# Reading a nanobody interface, mutation by mutation

The target is a putative Se/S carrier protein-like domain-containing protein from the Terrabacteria group, possibly just one domain of it.

Target sequence: MRKKREQLIITFSTTTEAMRMEKFCQGQDLPGRIIPLPSEISAGCGLAWKTDPDQKPVFLEKLRQAGIEWDSMIVLKI

Starting nanobody: QVQLQESGGGLVQAGGSLRLSCTTSGFTVSTHNLSWFRQAPGEEREFVGAIIGGDGITDYADSVKGRFTISRDNAKNTFYLQMNSLKTEDTAVYYCAKPPNPGGNPGGPDIKYWGQGTQVTVSS

Predicted structure:
Amino acid sequence: MRKKREQLIITFSTTTEAMRMEKFCQGQDLPGRIIPLPSEISAGCGLAWKTDPDQKPVFLEKLRQAGIEWDSMIVLKI
Amino acid sequence: QVQLQESGGGLVQAGGSLRLSCTTSGFTVSTHNLSWFRQAPGEEREFVGAIIGGDGITDYADSVKGRFTISRDNAKNTFYLQMNSLKTEDTAVYYCAKPPNPGGNPGGPDIKYWGQGTQVTVSS
């Protein structure tokens, strides 16, 4: 059984924006992956980006510069 | 009931410094993502920088990085924009802003609350 740890969860208002996020991150070699929206989060589309919490400053800057519209950034233990 | 009010704008010579204040009410400054935007005449409103609730991480537009600093004073429900090494290109009305939710995107289209703005004019 995989040990849970804190993860940075980035949520989106639409699946279109989540797909833009995935394409952008793959092109920039940014860490993380798309996951189903965790059950702890009741709002947004059904997809989220999961990455390490220490990546928050990098993602804040890079997503803003790229025009990727994200809804919330939340740290969850999953 | 969320209120944001900017102050501290004025006329300053290029190379000078100015500190803007955003006095807030109706929410806890330390737990919300907060940002500064600016708008020059005939231009679109431009992201300047943000401070993240809780951890206090900051993010700045490339045009101001290294010259501008955002900080907050939780006891006074106020956050600040310290502007150093001002350029004529920094001339604009400056707005403080907040998304509706504590973890919301402070630079995104979801900004709901805006102050009335304060004019900053940088003369050469």

The site on the target includes a helical face bearing Lys56, Pro57, Leu60, Glu61 and Arg64, a loop with Glu69 and Trp70, and a strand from Asp71 to Ile74. Numbering is sequential along each chain and follows no antibody scheme.

Every structure here is predicted, and every effect comes from comparing modelled interfaces rather than from measurement. Each candidate is judged against the working design, initially the starting nanobody.

## Asp55Pro

Problem: Asp55, in the binder's CDR2, forms a salt bridge with target Lys56. What does proline do here?

Solution: Predicted binding is greatly reduced. The candidate cannot be placed reliably, but proline removes the charge and restricts the backbone, and either could matter.

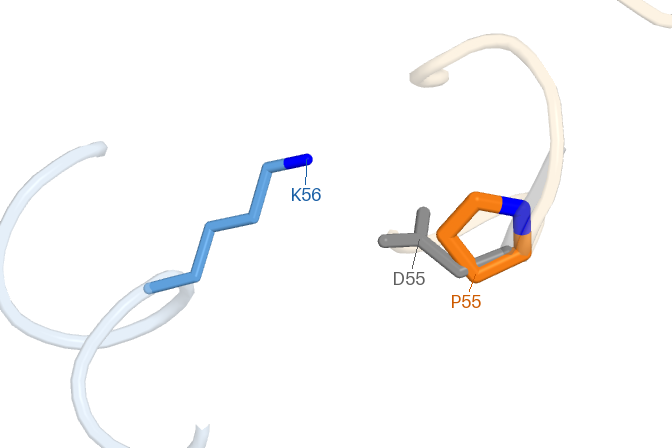
Asp55Pro overlaid on the earlier pose, with the old side chain gray, the new one orange and target Lys56 blue. Dashes in these pictures mark polar contacts in a single prediction; the text goes by what most predictions agree on, which may be fewer bonds.

## Pro106Ala

Problem: Pro106, in the binder's CDR3, rests against target Trp70. How does alanine compare?

Solution: It is disfavored by the calculation, and its contacts are uncertain. A methyl group probably covers the tryptophan less well than the proline ring does.

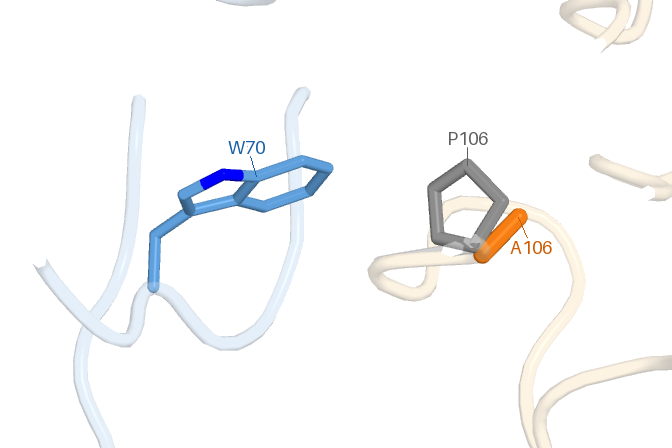
Pro106Ala beside target Trp70.

## Asn105Ser

Problem: Asn105 in CDR3 lies against target Trp70, hydrogen-bonds to its backbone, and pairs backbone to backbone with target Asp71. What follows from serine?

Solution: Predicted binding is reduced. No dependable pose emerges, though serine may be too short to reproduce the amide's hydrogen bond.

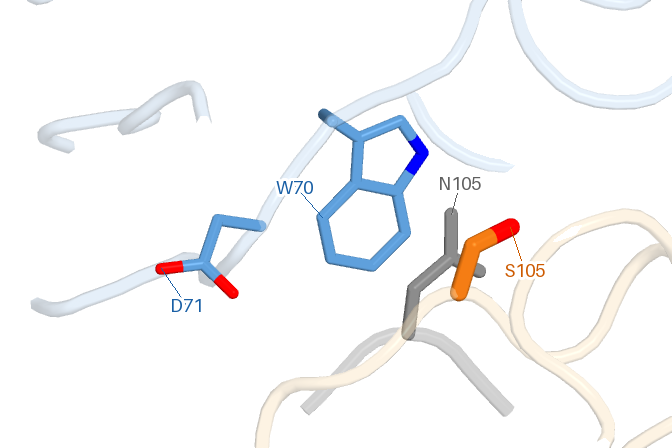
Asn105Ser with target Trp70 and Asp71.

## Pro106Val

Problem: Suppose valine replaces the binder proline that meets target Trp70. What happens?

Solution: The mutation is computed to be unfavorable, with no settled binding geometry. Valine is also nonpolar, so proline's shape or backbone constraint may be what counts.

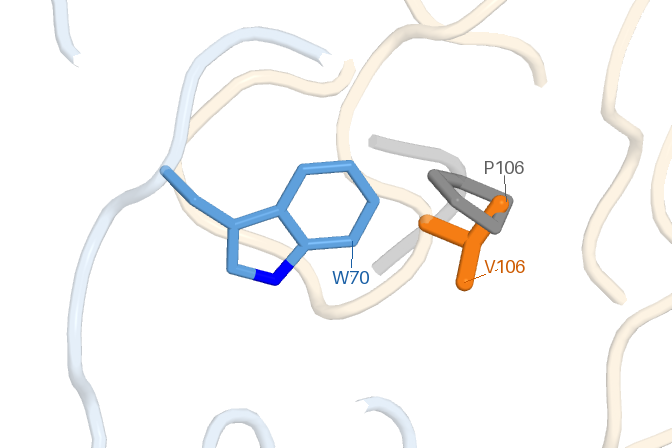
Pro106Val next to target Trp70.

## Ile57Glu

Problem: Ile57 in CDR2 sits against target Lys56 and Pro57. How does a negative charge fare there?

Solution: The calculation disfavors it. The new contacts are unresolved, but any attraction to the lysine apparently fails to repay the lost nonpolar packing.

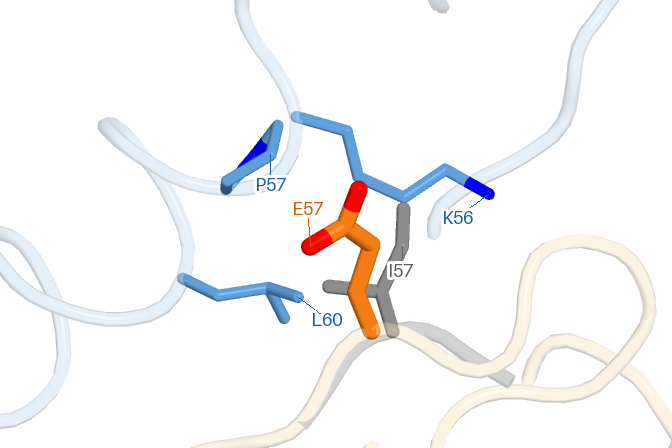
Ile57Glu with target Lys56, Pro57 and Leu60.

## Asn105Met

Problem: What if methionine replaces binder Asn105, with its hydrogen bonds to target Trp70 and Asp71?

Solution: Predicted binding is sharply reduced, and the nanobody's placement becomes doubtful. One likely cost is the amide's hydrogen bond, which a methionine side chain cannot donate.

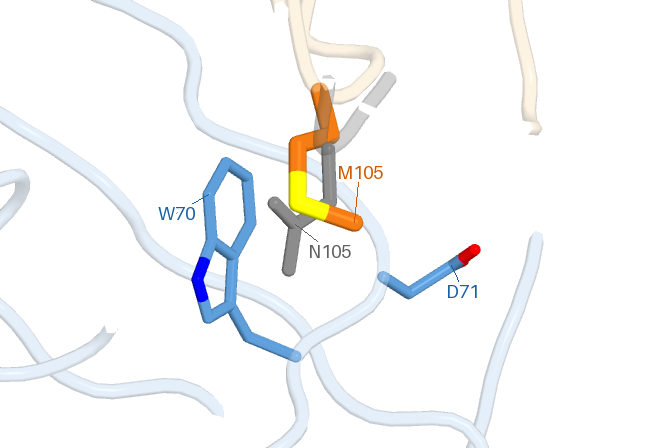
Asn105Met near target Trp70 and Asp71.

## Ile57Ser

Problem: Serine is small and uncharged. How does it serve where binder Ile57 touches target Lys56 and Pro57?

Solution: It is computed to be unfavorable and yields no trustworthy pose. Together with glutamate, this suggests that the patch prefers nonpolar bulk.

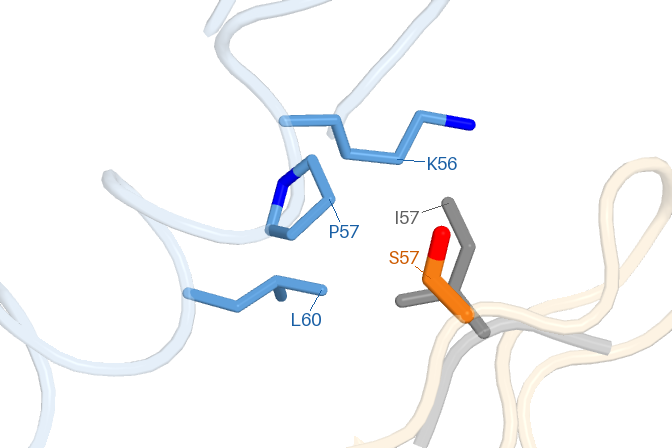
Ile57Ser with target Lys56, Pro57 and Leu60.

## Asp59Arg + Gly103Gln + Pro106Met

Problem: Asp59 in CDR2 forms a salt bridge with target Arg64. In CDR3, Gly103 shares a backbone hydrogen bond with target Met73, and Pro106 contacts target Trp70. What comes of substituting arginine, glutamine and methionine, respectively?

Solution: The combination is strongly disfavored by the calculation, and its interface cannot be read with confidence. Repulsion between the two arginines is plausible, but no single mutation can take the blame.

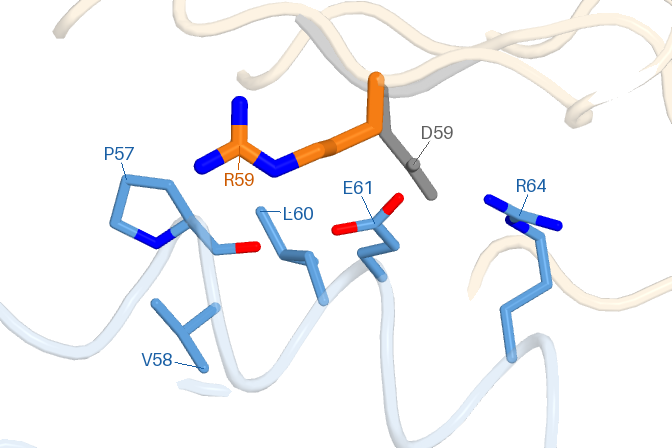
Asp59Arg overlaid on the earlier pose, near target Leu60, Glu61 and Arg64.

## Ile52Ala

Problem: Ile52 in CDR2 leans on target Leu60. What does trimming it to alanine do?

Solution: Predicted binding is reduced. The model offers no firm arrangement, but alanine presumably leaves the leucine less well covered.

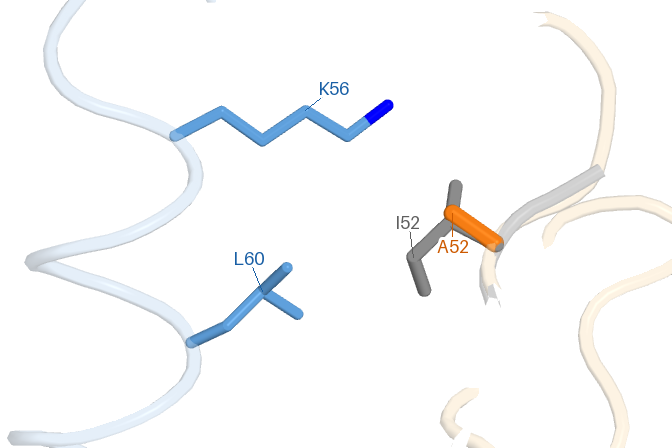
Ile52Ala overlaid on the earlier pose, with target Lys56 and Leu60.

## Asn105Phe

Problem: Binder Asn105 both touches and hydrogen-bonds to target Trp70. How does an aromatic ring compare?

Solution: Phenylalanine is computed to be unfavorable, so the starting nanobody remains the working design. The pose is uncertain, but a ring seems a poor substitute for the compact polar amide.

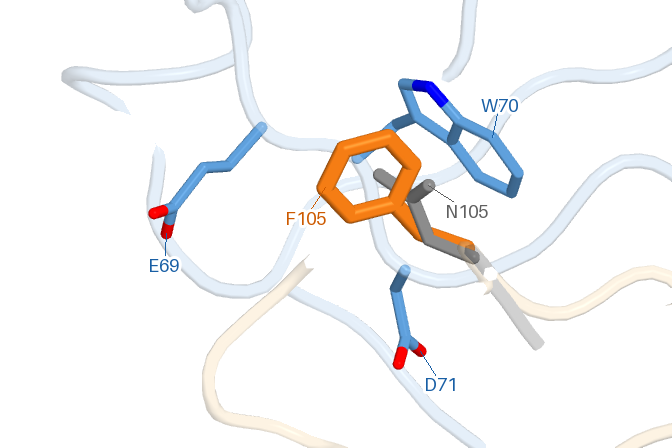
Asn105Phe with target Glu69, Trp70 and Asp71.

## Pro109Ser

Problem: Pro109 in CDR3 rests against target Glu69. What changes with serine?

Solution: Predicted binding is greatly improved, and this candidate becomes the working design. Ser109 hydrogen-bonds to the glutamate through both backbone and side chain. Proline has no donor to offer a carboxylate, whereas serine has a backbone NH and a hydroxyl, which probably explains the gain.

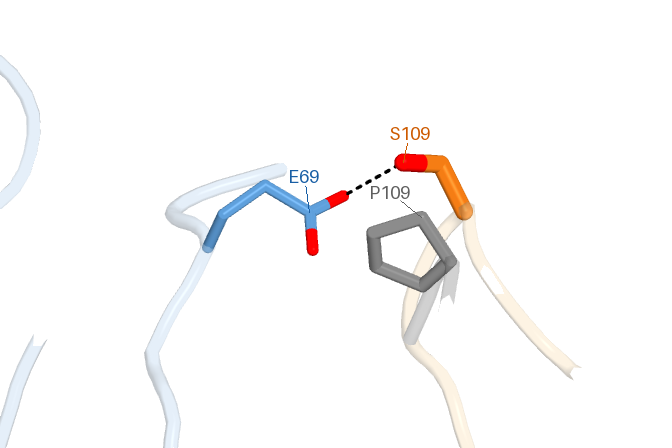
Pro109Ser beside target Glu69.

## Asp110Lys

Problem: Asp110 in CDR3 makes no consistent contact with the target. Does reversing its charge matter?

Solution: Lysine is favored by the calculation and joins the working design. It forms a salt bridge with target Glu17 and hydrogen-bonds to target Ser13 and the target Trp70 backbone. Its reach and positive charge appear to suit this acidic neighborhood. Elsewhere in the binder, Asn105 regains hydrogen bonds to target Trp70 and Asp71 seen at the start, while Ser109 loses its backbone bond.

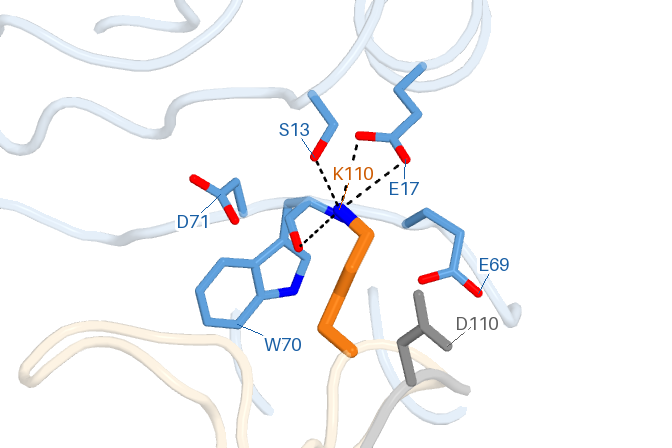
Asp110Lys with target Ser13, Glu17, Glu69, Trp70 and Asp71.

## Gly103Asn

Problem: Binder Gly103 pairs with the backbone of target Met73. What does adding an asparagine side chain do?

Solution: Predicted binding is essentially unchanged, and the mutation is not kept. The pairing persists, and the side chain finds no partner, which may explain the tie. Binder Ser109 recovers its backbone bond, while binder Asn105 loses its hydrogen bonds.

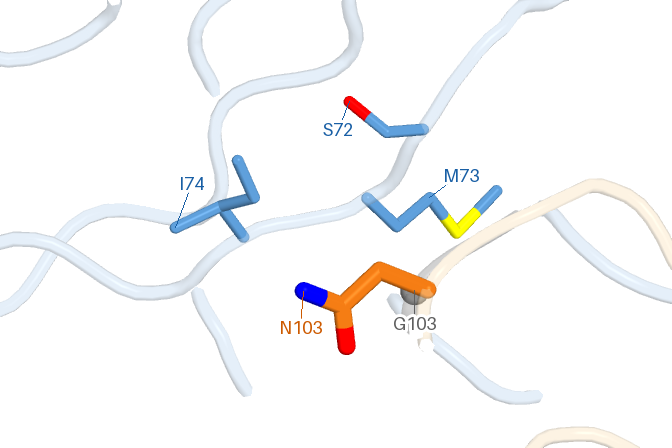
Gly103Asn alongside target Ser72, Met73 and Ile74.

## Asn105Arg

Problem: In the working design, Asn105 hydrogen-bonds to target Trp70 and Asp71, close to target Glu69. How does arginine fare?

Solution: It is computed to be strongly unfavorable. Arg105 forms a salt bridge with target Glu69, lies against that residue and target Trp70, and keeps the backbone pairing with target Asp71. However, binder positions 105 and 110 both lose their hydrogen bonds to the tryptophan's backbone. Those losses seem to outweigh the new charge pair.

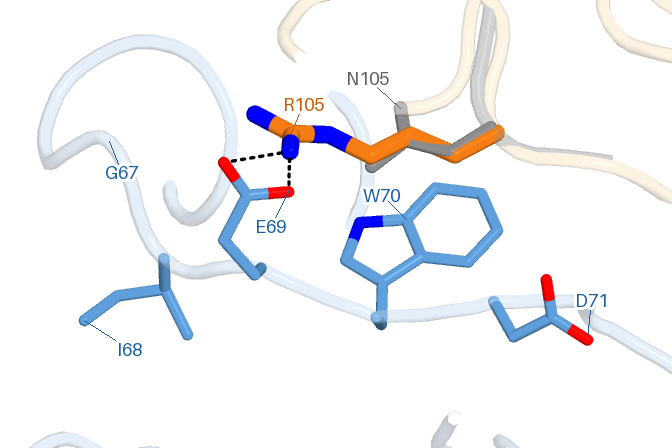
Asn105Arg near target Glu69, Trp70 and Asp71.

## Pro106Phe

Problem: What if phenylalanine takes the place of binder Pro106 against target Trp70?

Solution: Predicted binding is greatly reduced, leaving no reliable picture of the complex. With alanine and valine also disfavored, proline's particular geometry looks more important than nonpolar surface alone.

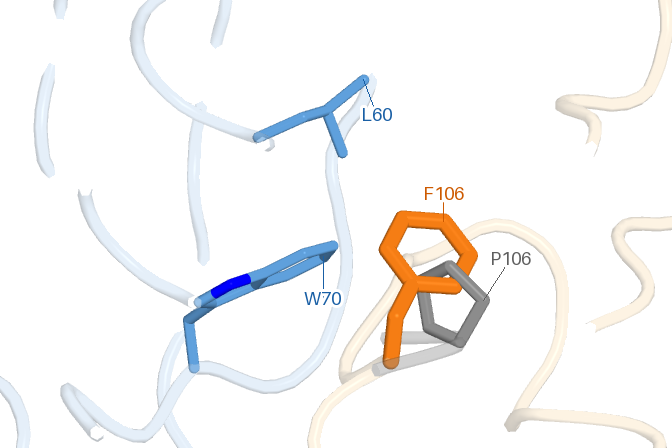
Pro106Phe overlaid on the earlier pose, with target Leu60 and Trp70.

## Ile52Val

Problem: Binder Ile52 contacts target Leu60. What is the effect of valine, one carbon smaller?

Solution: The calculation is about neutral, and isoleucine stays. Valine only grazes target Lys56 and Leu60, and binder Lys110 loses its bond to the target Trp70 backbone. Unlike alanine, valine may retain just enough branched bulk.

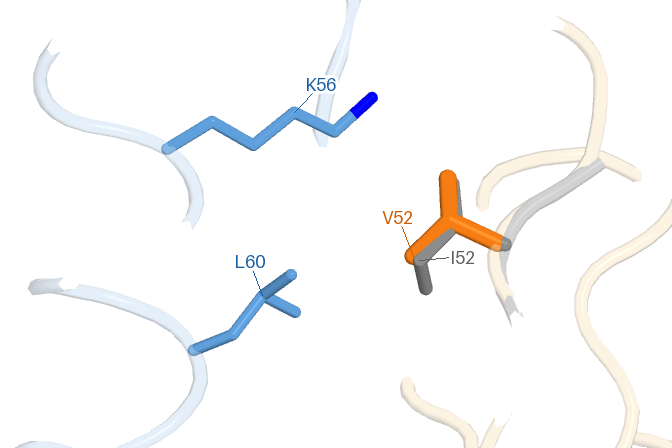
Ile52Val with target Lys56 and Leu60.

## Asn33Thr + Gly103Asn + Gly107Thr

Problem: Asn33 in CDR1 has no lasting target contact. In CDR3, Gly103 pairs with target Met73, and Gly107 brushes target Arg64. What do threonine, asparagine and threonine do together?

Solution: Predicted binding is improved, and all three are carried forward. Thr107 settles against target Arg64, Asn103 keeps the backbone pairing and now touches target Ile74, and Thr33 still has no steady partner. Binder Ile52 adds packing and a backbone hydrogen bond to target Lys56, binder Asp59 meets target Leu60, and binder Lys110 loses its bond to target Trp70.

Fuller packing may explain the gain. Gly103Asn alone is neutral, so one or both threonines probably contribute, but their roles cannot be separated.

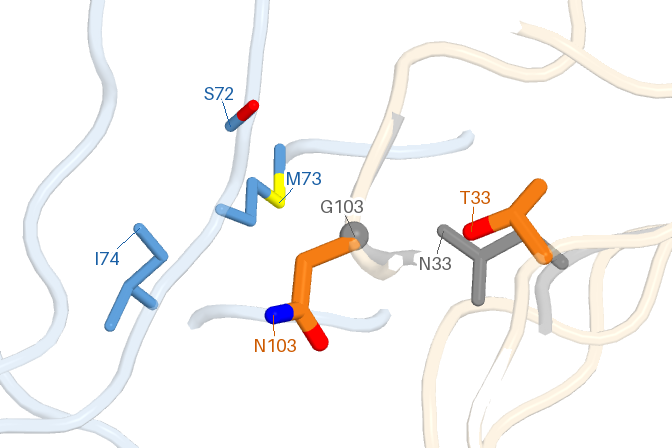
Gly103Asn and Asn33Thr, shown with target Ser72, Met73 and Ile74.

## The design and the target's preferences

The best design carries Asn33Thr + Gly103Asn + Gly107Thr + Pro109Ser + Asp110Lys. Its interface is confidently modelled, and its predicted binding is greatly improved over the start.

Final sequence: QVQLQESGGGLVQAGGSLRLSCTTSGFTVSTHTLSWFRQAPGEEREFVGAIIGGDGITDYADSVKGRFTISRDNAKNTFYLQMNSLKTEDTAVYYCAKPPNPNGNPTGSKIKYWGQGTQVTVSS

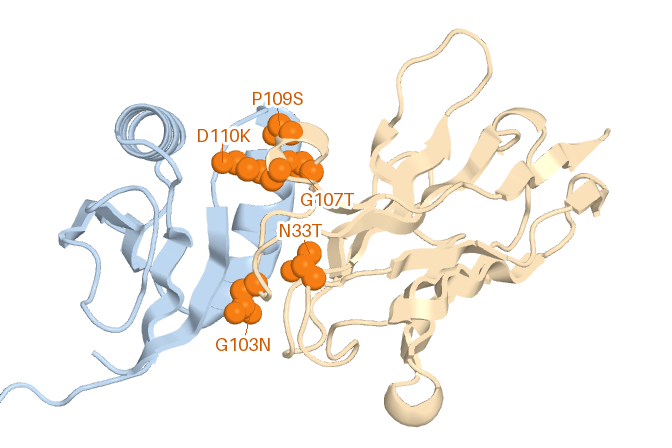
The final complex, with the target pale blue, the binder pale orange and side chains that differ from the start as orange spheres.

In CDR3, the predictions favor a hydrogen-bond donor at 109 for target Glu69, and a long positive side chain at 110 for target Glu17 and Ser13. They favor keeping binder Asn105 and Pro106 against target Trp70. Binder position 103 pairs with the target strand as either glycine or asparagine, while threonines at 33 and 107 have support only in combination.

Along the target helix, the predictions favor branched nonpolar side chains at binder positions 52 and 57, and aspartate at 55 facing target Lys56. Binder Asp59, Phe47 and Tyr60 engage target Arg64, and binder Lys65 pairs with target Glu61, although none is tested alone.

The calculations argue against proline at binder position 55 or 109, alanine at 52, polar residues at 57, and every replacement tried at 105 or 106, even one that adds a salt bridge.